# Editing a nanobody against a Trueperella toxin

The target is a toxin from Trueperella, or possibly one domain of it.

Target sequence: MKLHASARKHQVNQGLTDDGIILAAEFALWVEPLDDENPQRELRLGFDDAGRLLETVVLIFDSGNELIIHAMKARPQYIALLP

The binder is a nanobody (VHH), numbered sequentially along its chain rather than by an antibody scheme.

Starting design: QVQLVESGGGSVQAGGSLRLSCAASGNISILGIVGWFRQAPGKEREGVAALKVSDAKGYYADSVKGRFTVSLDNAKNTVYLQMNSLKPEDTALYYCAAPDSGSSSSYRKEPYKGYWGQGTQVTVSA

In silico complex, binder last:
Amino acid sequence: MKLHASARKHQVNQGLTDDGIILAAEFALWVEPLDDENPQRELRLGFDDAGRLLETVVLIFDSGNELIIHAMKARPQYIALLP
Amino acid sequence: QVQLVESGGGSVQAGGSLRLSCAASGNISILGIVGWFRQAPGKEREGVAALKVSDAKGYYADSVKGRFTVSLDNAKNTVYLQMNSLKPEDTALYYCAAPDSGSSSSYRKEPYKGYWGQGTQVTVSA
Repeated sequence: MKLHASARKHQVNQGLTDDGIILAAEFALWVEPLDDENPQRELRLGFDDAGRLLETVVLIFDSGNELIIHAMKARPQYIALLP
Repeated sequence: QVQLVESGGGSVQAGGSLRLSCAASGNISILGIVGWFRQAPGKEREGVAALKVSDAKGYYADSVKGRFTVSLDNAKNTVYLQMNSLKPEDTALYYCAAPDSGSSSSYRKEPYKGYWGQGTQVTVSA
């Protein structure tokens, strides 16, 4: 799984790391498709390496490759989606 | 389909130790990552620790670093959370969770959630 530069936009201000963002996207405990395009965008909720809940957006390609294009601390309405 | 079952919760005095188990019904290596979470009464659920199955690397919240350790027993399909030097603040319902291995086969049409256990209670008295 790779990070696009757009996924780092909130990284400094929120104290996120590349490894933490990748972990949250890999450890997705909620996944929601955002469209039916190719590549498809997925919203994911997962915890990073410091126990923070992150929202990420991932592109899913036909090859099975994945590219993270957005990452930030999850907004409160998303925390309520977890079981 | 994978089921996760926590065990090993209980009551201890501050300074005590407990070991939690997260047993998977299937091959644990296909999960990739297994995480421990907790929820105290009146609080939001929070991450505690996680184990990346491929290299057994542990990740820890700052509040538990140096006290808690995750480990893997592949033969038993089980991840452990060793909790030492327990504090009353560690009192919570503890869950293990793992991602659904069905990260897209190209397209998803519906939301999905990962696998979660039922939780095991840990109570630490002063």

The site centres on a target strand running through L29 to P33, which pairs with the backbone of the binder's CDR3. Around it lie the hydrophobic L23, F27, F47 and P83 and the acidic E26, E42 and D49. All structures and binding outcomes here are computed by a model, not measured.

## 1. G114L

When G114L is introduced, the predicted complex is much weaker. In CDR3, G114 makes a backbone hydrogen bond with the target's L29; with leucine, the model finds no reliable arrangement. A branched side chain may fit poorly here, though no contacts are available to confirm that. The starting sequence remains the working design.

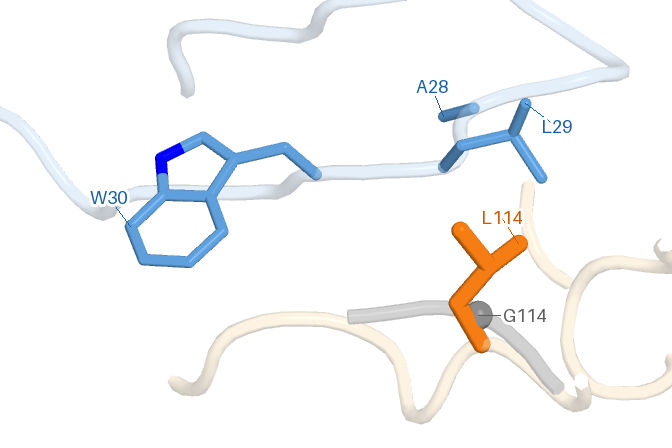
G114L laid onto the earlier pose near target A28, L29 and W30, with the old side chain gray, the new one orange and target residues blue. Each close-up shows one of several predicted models, with close polar atoms joined by dashes; the discussion ignores those that don't recur across predictions.

## 2. S103P

From what the model says, S103P likely has little effect on binding. This CDR3 serine has no lasting contact, and proline only grazes the target's V31, E42 and R44. The loop apparently accepts a rigid residue without profiting from it, and serine stays.

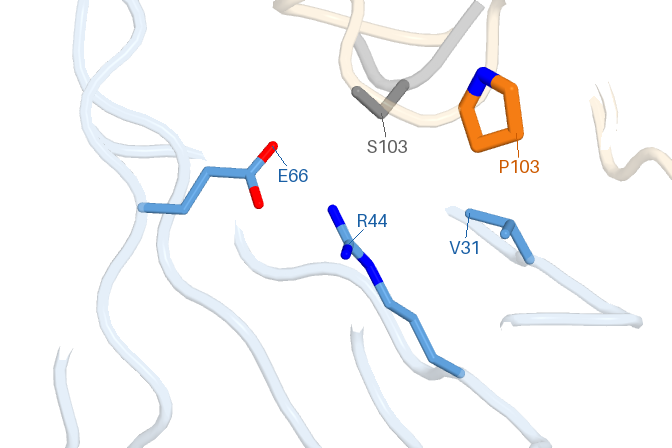
S103P with target V31, R44 and E66.

## 3. D100R

Compared with the working design, the binder carrying D100R shows essentially no change in predicted affinity. D100, in CDR3, brushes the target's A28, and arginine finds no consistent partner. Reversing a charge so loosely engaged seems to matter little, and the edit is dropped.

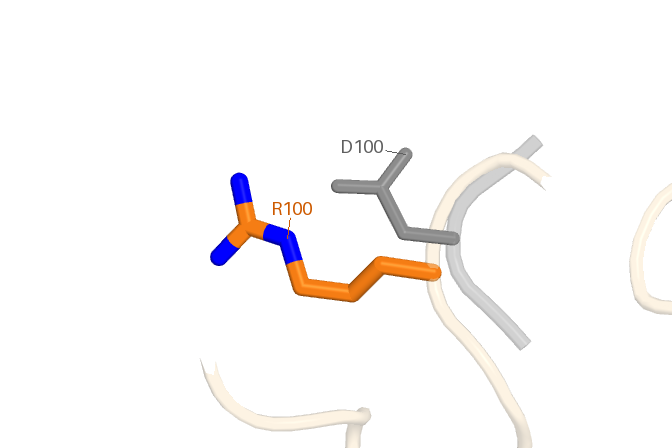
D100R, with no target residue close enough to draw.

## 4. A97Y

The modelled interaction between the target and the A97Y variant benefits. Alanine, at the base of CDR3, rests against the target's L29; tyrosine keeps that contact and reaches F47. The ring probably fills hydrophobic space that a methyl group leaves open. In the binder's framework, F37 also gains the target's P83, while R45 packs against L82 and hydrogen-bonds to its backbone. A97Y enters the working design.

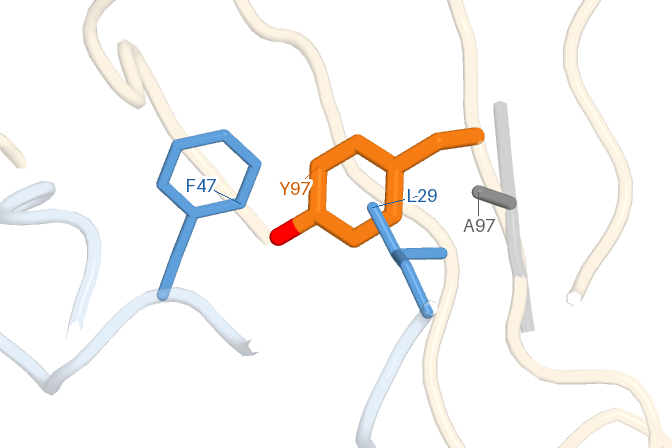
A97Y with target L29 and F47.

## 5. P111A

Bearing P111A, the binder is predicted to bind much less strongly. Alanine touches the target's W30 and E32 just as this CDR3 proline does, and only the binder's F37 contact with target P83 disappears. That hardly explains so large a drop. Proline may hold the loop in shape for the neighbouring strand pairing, and it is retained.

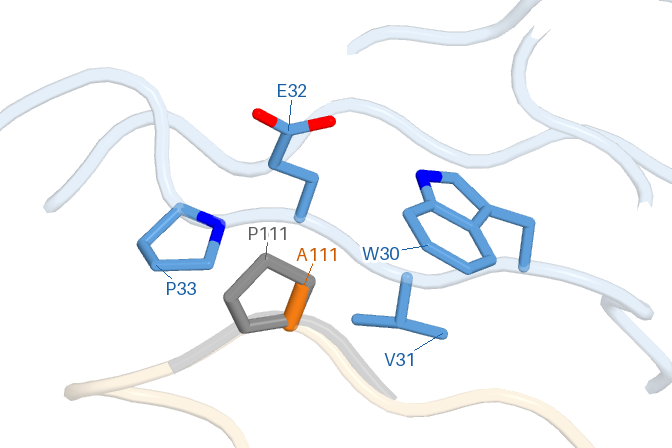
P111A with target W30, V31, E32 and P33.

## 6. R108H

Carrying R108H, the binder forms a far weaker modelled interaction than the working design. R108, in CDR3, has a backbone hydrogen bond to the target's Q40 and a salt bridge with E42. Histidine is shorter and mostly uncharged, but the model cannot place this variant with confidence, so we cannot pin the loss on the salt bridge. Arginine stays.

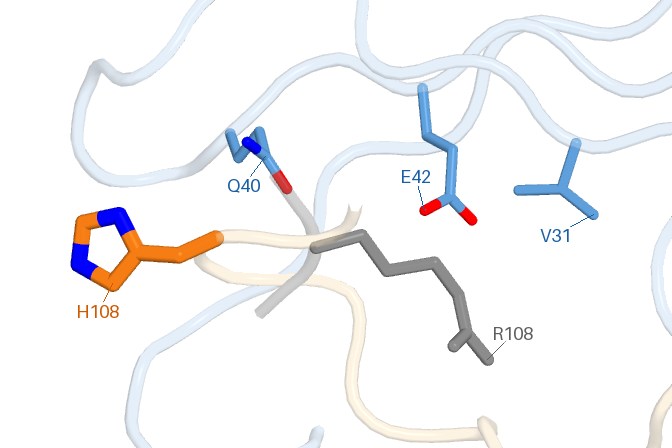
R108H with target V31, Q40 and E42.

## 7. I33N and G114R

When I33N and G114R are introduced together, the predicted complex is about as tight as before. In CDR1, asparagine keeps isoleucine's contact with the target's F27 and adds a hydrogen bond to the E26 backbone. R114 loses glycine's backbone bond to the target's L29, only skimming L29 and W30.

Elsewhere, the binder's A50 and Y97 engage target F27, while its Y59 leaves target D49. Gains and losses may cancel, and neither edit is kept.

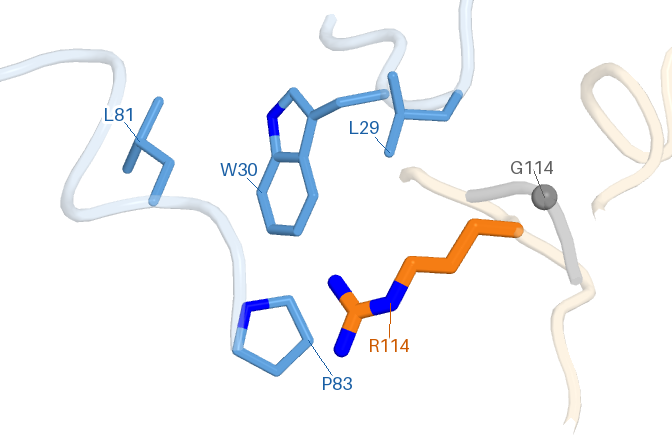
G114R with target L29, W30, L81 and P83.

## 8. Y97E and S103A

From what the model says, Y97E with S103A likely diminishes binding sharply. No dependable pose emerges. The binder's S103 has no stable contact to lose, whereas Y97 lies against the target's L29 and F47, where a carboxylate would be poorly solvated. I suspect Y97E, although the pair does not isolate it. Both are discarded.

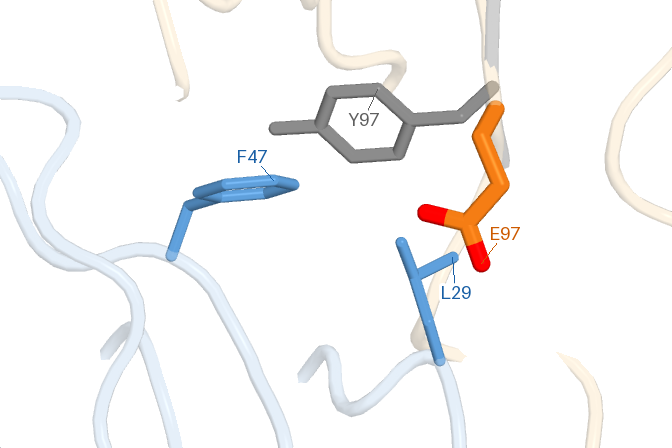
Y97E laid onto the earlier pose, with target L29 and F47.

## 9. Y59E

Relative to the working design, Y59E brings a loss of predicted affinity. This CDR2 tyrosine lies against the target's L23 and D49. Glutamate touches L23 and F27 instead, and the pose shifts, taking the binder's P99 off target F27. Losing the ring and bringing an acid near D49 could both contribute. Tyrosine stays.

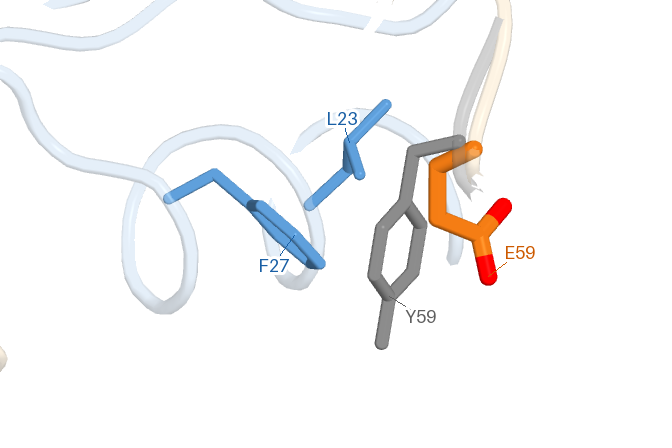
Y59E with target L23 and F27, the old binder laid onto the new pose.

## 10. I33A and S105G

The modelled interaction suffers in the variant with I33A and S105G. Alanine still touches the target's F27, but offers less hydrophobic surface. In CDR3, S105 only grazes the target's I60 and E66, whereas glycine makes a backbone hydrogen bond to E66. The binder also loses the F37 contact with target P83 and the R45 bond to target L82. Neither edit goes forward.

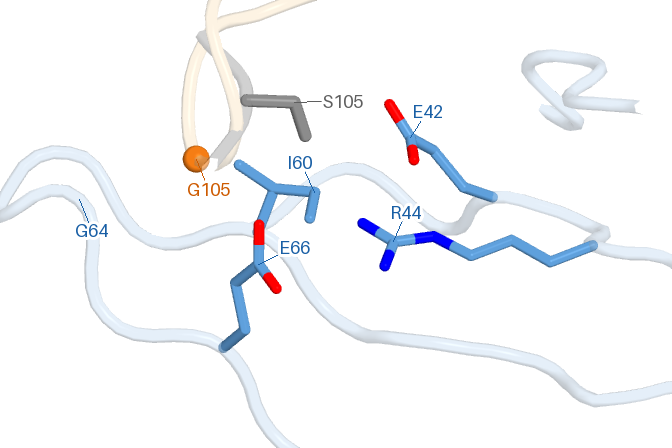
S105G with target E42, R44, I60, G64 and E66.

## 11. S103P and S105G

Bearing S103P and S105G, the binder is expected to bind with much the same strength. P103 makes no lasting contact, and G105 again bonds to the target's E66. The binder's R108 gains the target's V31 but also approaches the like-charged R44. The pair is not kept, though its neutrality suggests that I33A was the costly edit in the previous candidate.

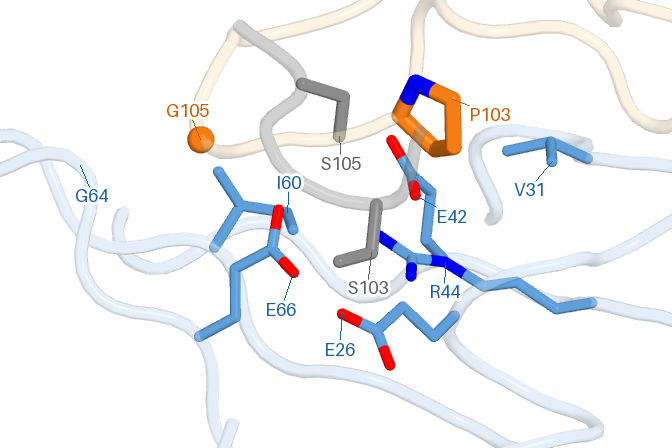
S105G and S103P with target E26, V31, E42, R44, I60, G64 and E66.

## 12. Y59K and R108M

Carrying Y59K and R108M, the binder forms a far weaker predicted interaction. Like glutamate before it, K59 trades the target's D49 for F27 while keeping L23. Opposite charges behaving alike hint that the ring is what counts. M108 loses the hydrogen bond to the target's Q40 and the salt bridge with E42, merely brushing P33 and Q40. The blame cannot be divided, and both edits are dropped.

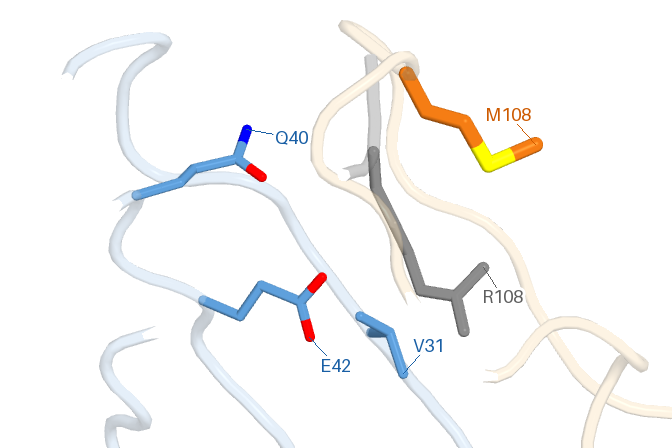
R108M with target V31, Q40 and E42.

## 13. S106R and Y112L

When S106R and Y112L are introduced into CDR3, the predicted complex is tighter. S106 scarcely reaches the target's E42, but arginine extends to I60 and D62 and hydrogen-bonds to the D62 backbone. Its length and charge plausibly suit this acidic region.

L112 gives up tyrosine's packing against the target's V31 but preserves their backbone bond, and the binder's R108 now packs there. Neither edit can be credited alone, and both join the working design.

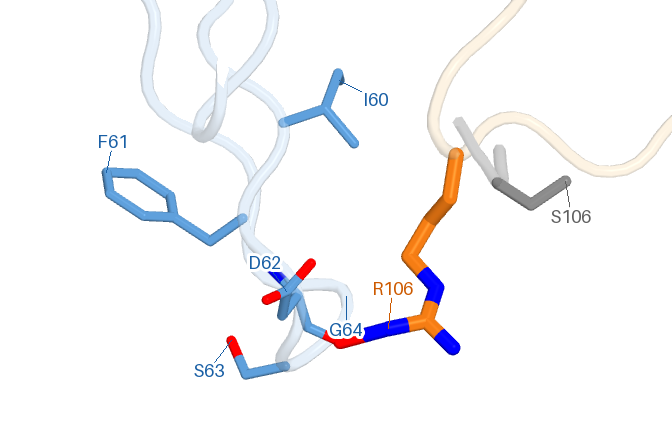
S106R with target I60, F61, D62, S63 and G64.

## 14. P99S

From what the model says, P99S likely enhances binding. Serine keeps this CDR3 proline's contact with the target's F27 and adds a hydrogen bond to the A28 backbone. Proline has no hydrogen to donate, so the gain probably comes from supplying a small polar partner for the target's loop. P99S is carried forward.

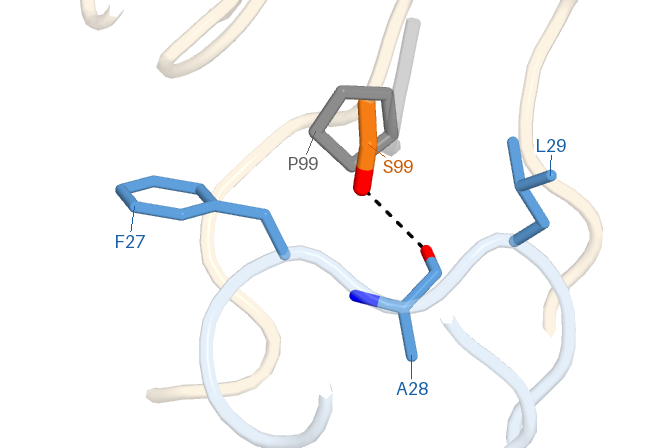
P99S with target F27, A28 and L29.

## 15. Y107R

Against the working design, the binder carrying Y107R shows no real change in predicted affinity. This CDR3 tyrosine hydrogen-bonds to the target's N38 and rests against Q40; arginine bonds instead to the backbone of D36 and E37. It looks like an even exchange along a polar loop, and tyrosine stays.

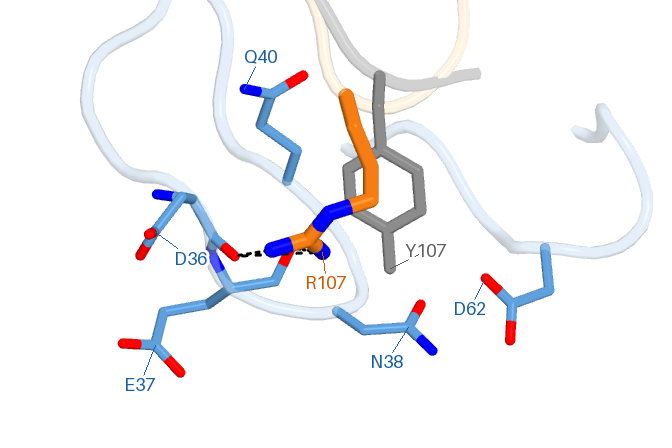
Y107R with target D36, E37, N38, Q40 and D62.

## 16. R108Y

The modelled interaction between the target and the R108Y variant is largely unaffected. Yet tyrosine holds none of arginine's contacts with the target's V31, P33, Q40 and E42, and the binder's L112 loses its backbone bond to V31. New contacts, including binder S101 on target F27 and binder S105 on target P33, may compensate, but they do not clearly explain the result. The salt bridge appears dispensable in this background, though R108 is retained.

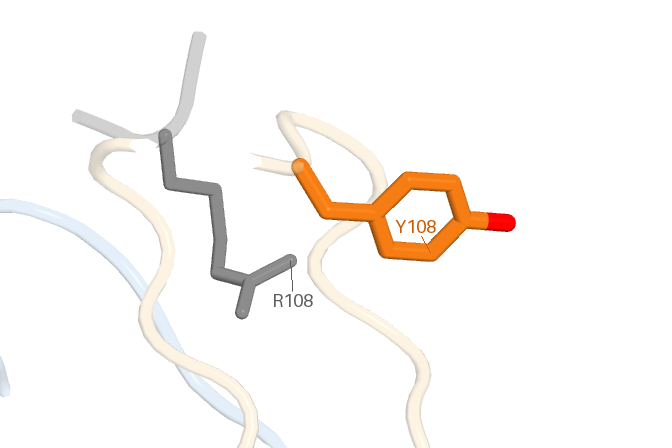
R108Y, with the old binder laid onto the new pose and no target residue close enough to draw.

## 17. I33D

Bearing I33D, the binder is predicted to bind far less strongly. Isoleucine here covers the target's L23 and F27, while aspartate keeps only F27. The binder's Y59, Y97 and S99 also lose target D49, F47 and F27, respectively. Since the similarly sized asparagine was tolerated alongside G114R, the likely problem is negative charge on a hydrophobic patch beside the target's E26. Isoleucine stays.

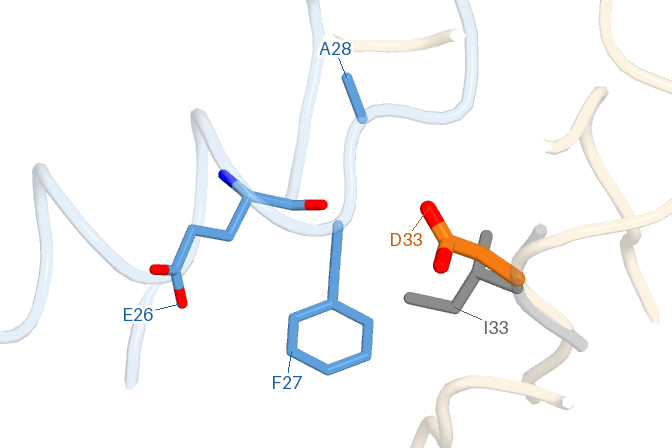
I33D with target E26, F27 and A28, the old binder laid onto the new pose.

## 18. G114R

Carrying G114R alone, the binder forms a predicted interaction that roughly matches that of the working design. Arginine preserves the backbone bond to the target's L29 and packs against that residue, while the binder's R106 loses its bond to target D62. So the position can take a long side chain, perhaps because arginine bends away more readily than leucine. The edit is not kept.

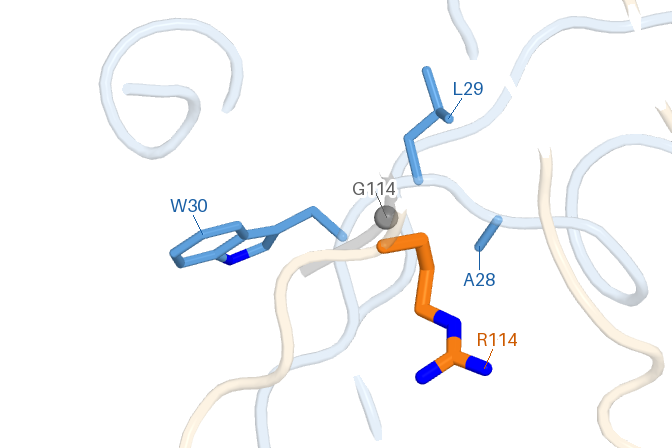
G114R with target A28, L29 and W30.

## The final design

The best design is candidate 14, which carries A97Y, P99S, S106R and Y112L. It is predicted to bind far better than the start, and its interface is modelled with confidence.

Final design: QVQLVESGGGSVQAGGSLRLSCAASGNISILGIVGWFRQAPGKEREGVAALKVSDAKGYYADSVKGRFTVSLDNAKNTVYLQMNSLKPEDTALYYCYASDSGSSSRYRKEPLKGYWGQGTQVTVSA

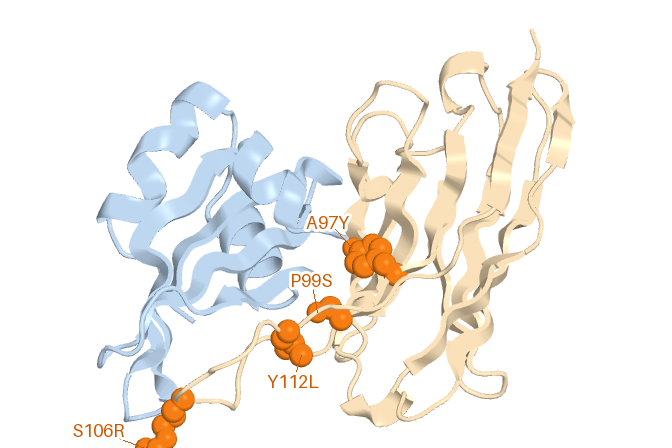
The final complex, with the target pale blue, the binder pale orange and side chains that differ from the start as orange spheres.

## What this target wants

The predictions favor a CDR3 that pairs with the target's strand, binder positions 112 and 114 bonding to the backbone of V31 and L29, with proline at 111 against the target's W30 and E32.

They also favor covering the hydrophobic face: tyrosine at binder position 97 for target L29 and F47, isoleucine at 33 for L23 and F27, and tyrosine at 59 for L23 and D49. The binder's F37, R45 and W116 add framework contacts, though none was varied.

Around that core, the model prefers a small hydrogen-bonding residue at binder position 99 for the target's A28 backbone, and arginine at 106, reaching toward target D62, in combination with leucine at 112. Arginine at 108 suits target E42, although tyrosine is tolerated. Binder positions 100, 103 and 107 are indifferent to the edits tried.

The predictions argue against acids at binder positions 33 and 59, and probably 97, as well as histidine at 108, alanine at 111 and leucine at 114.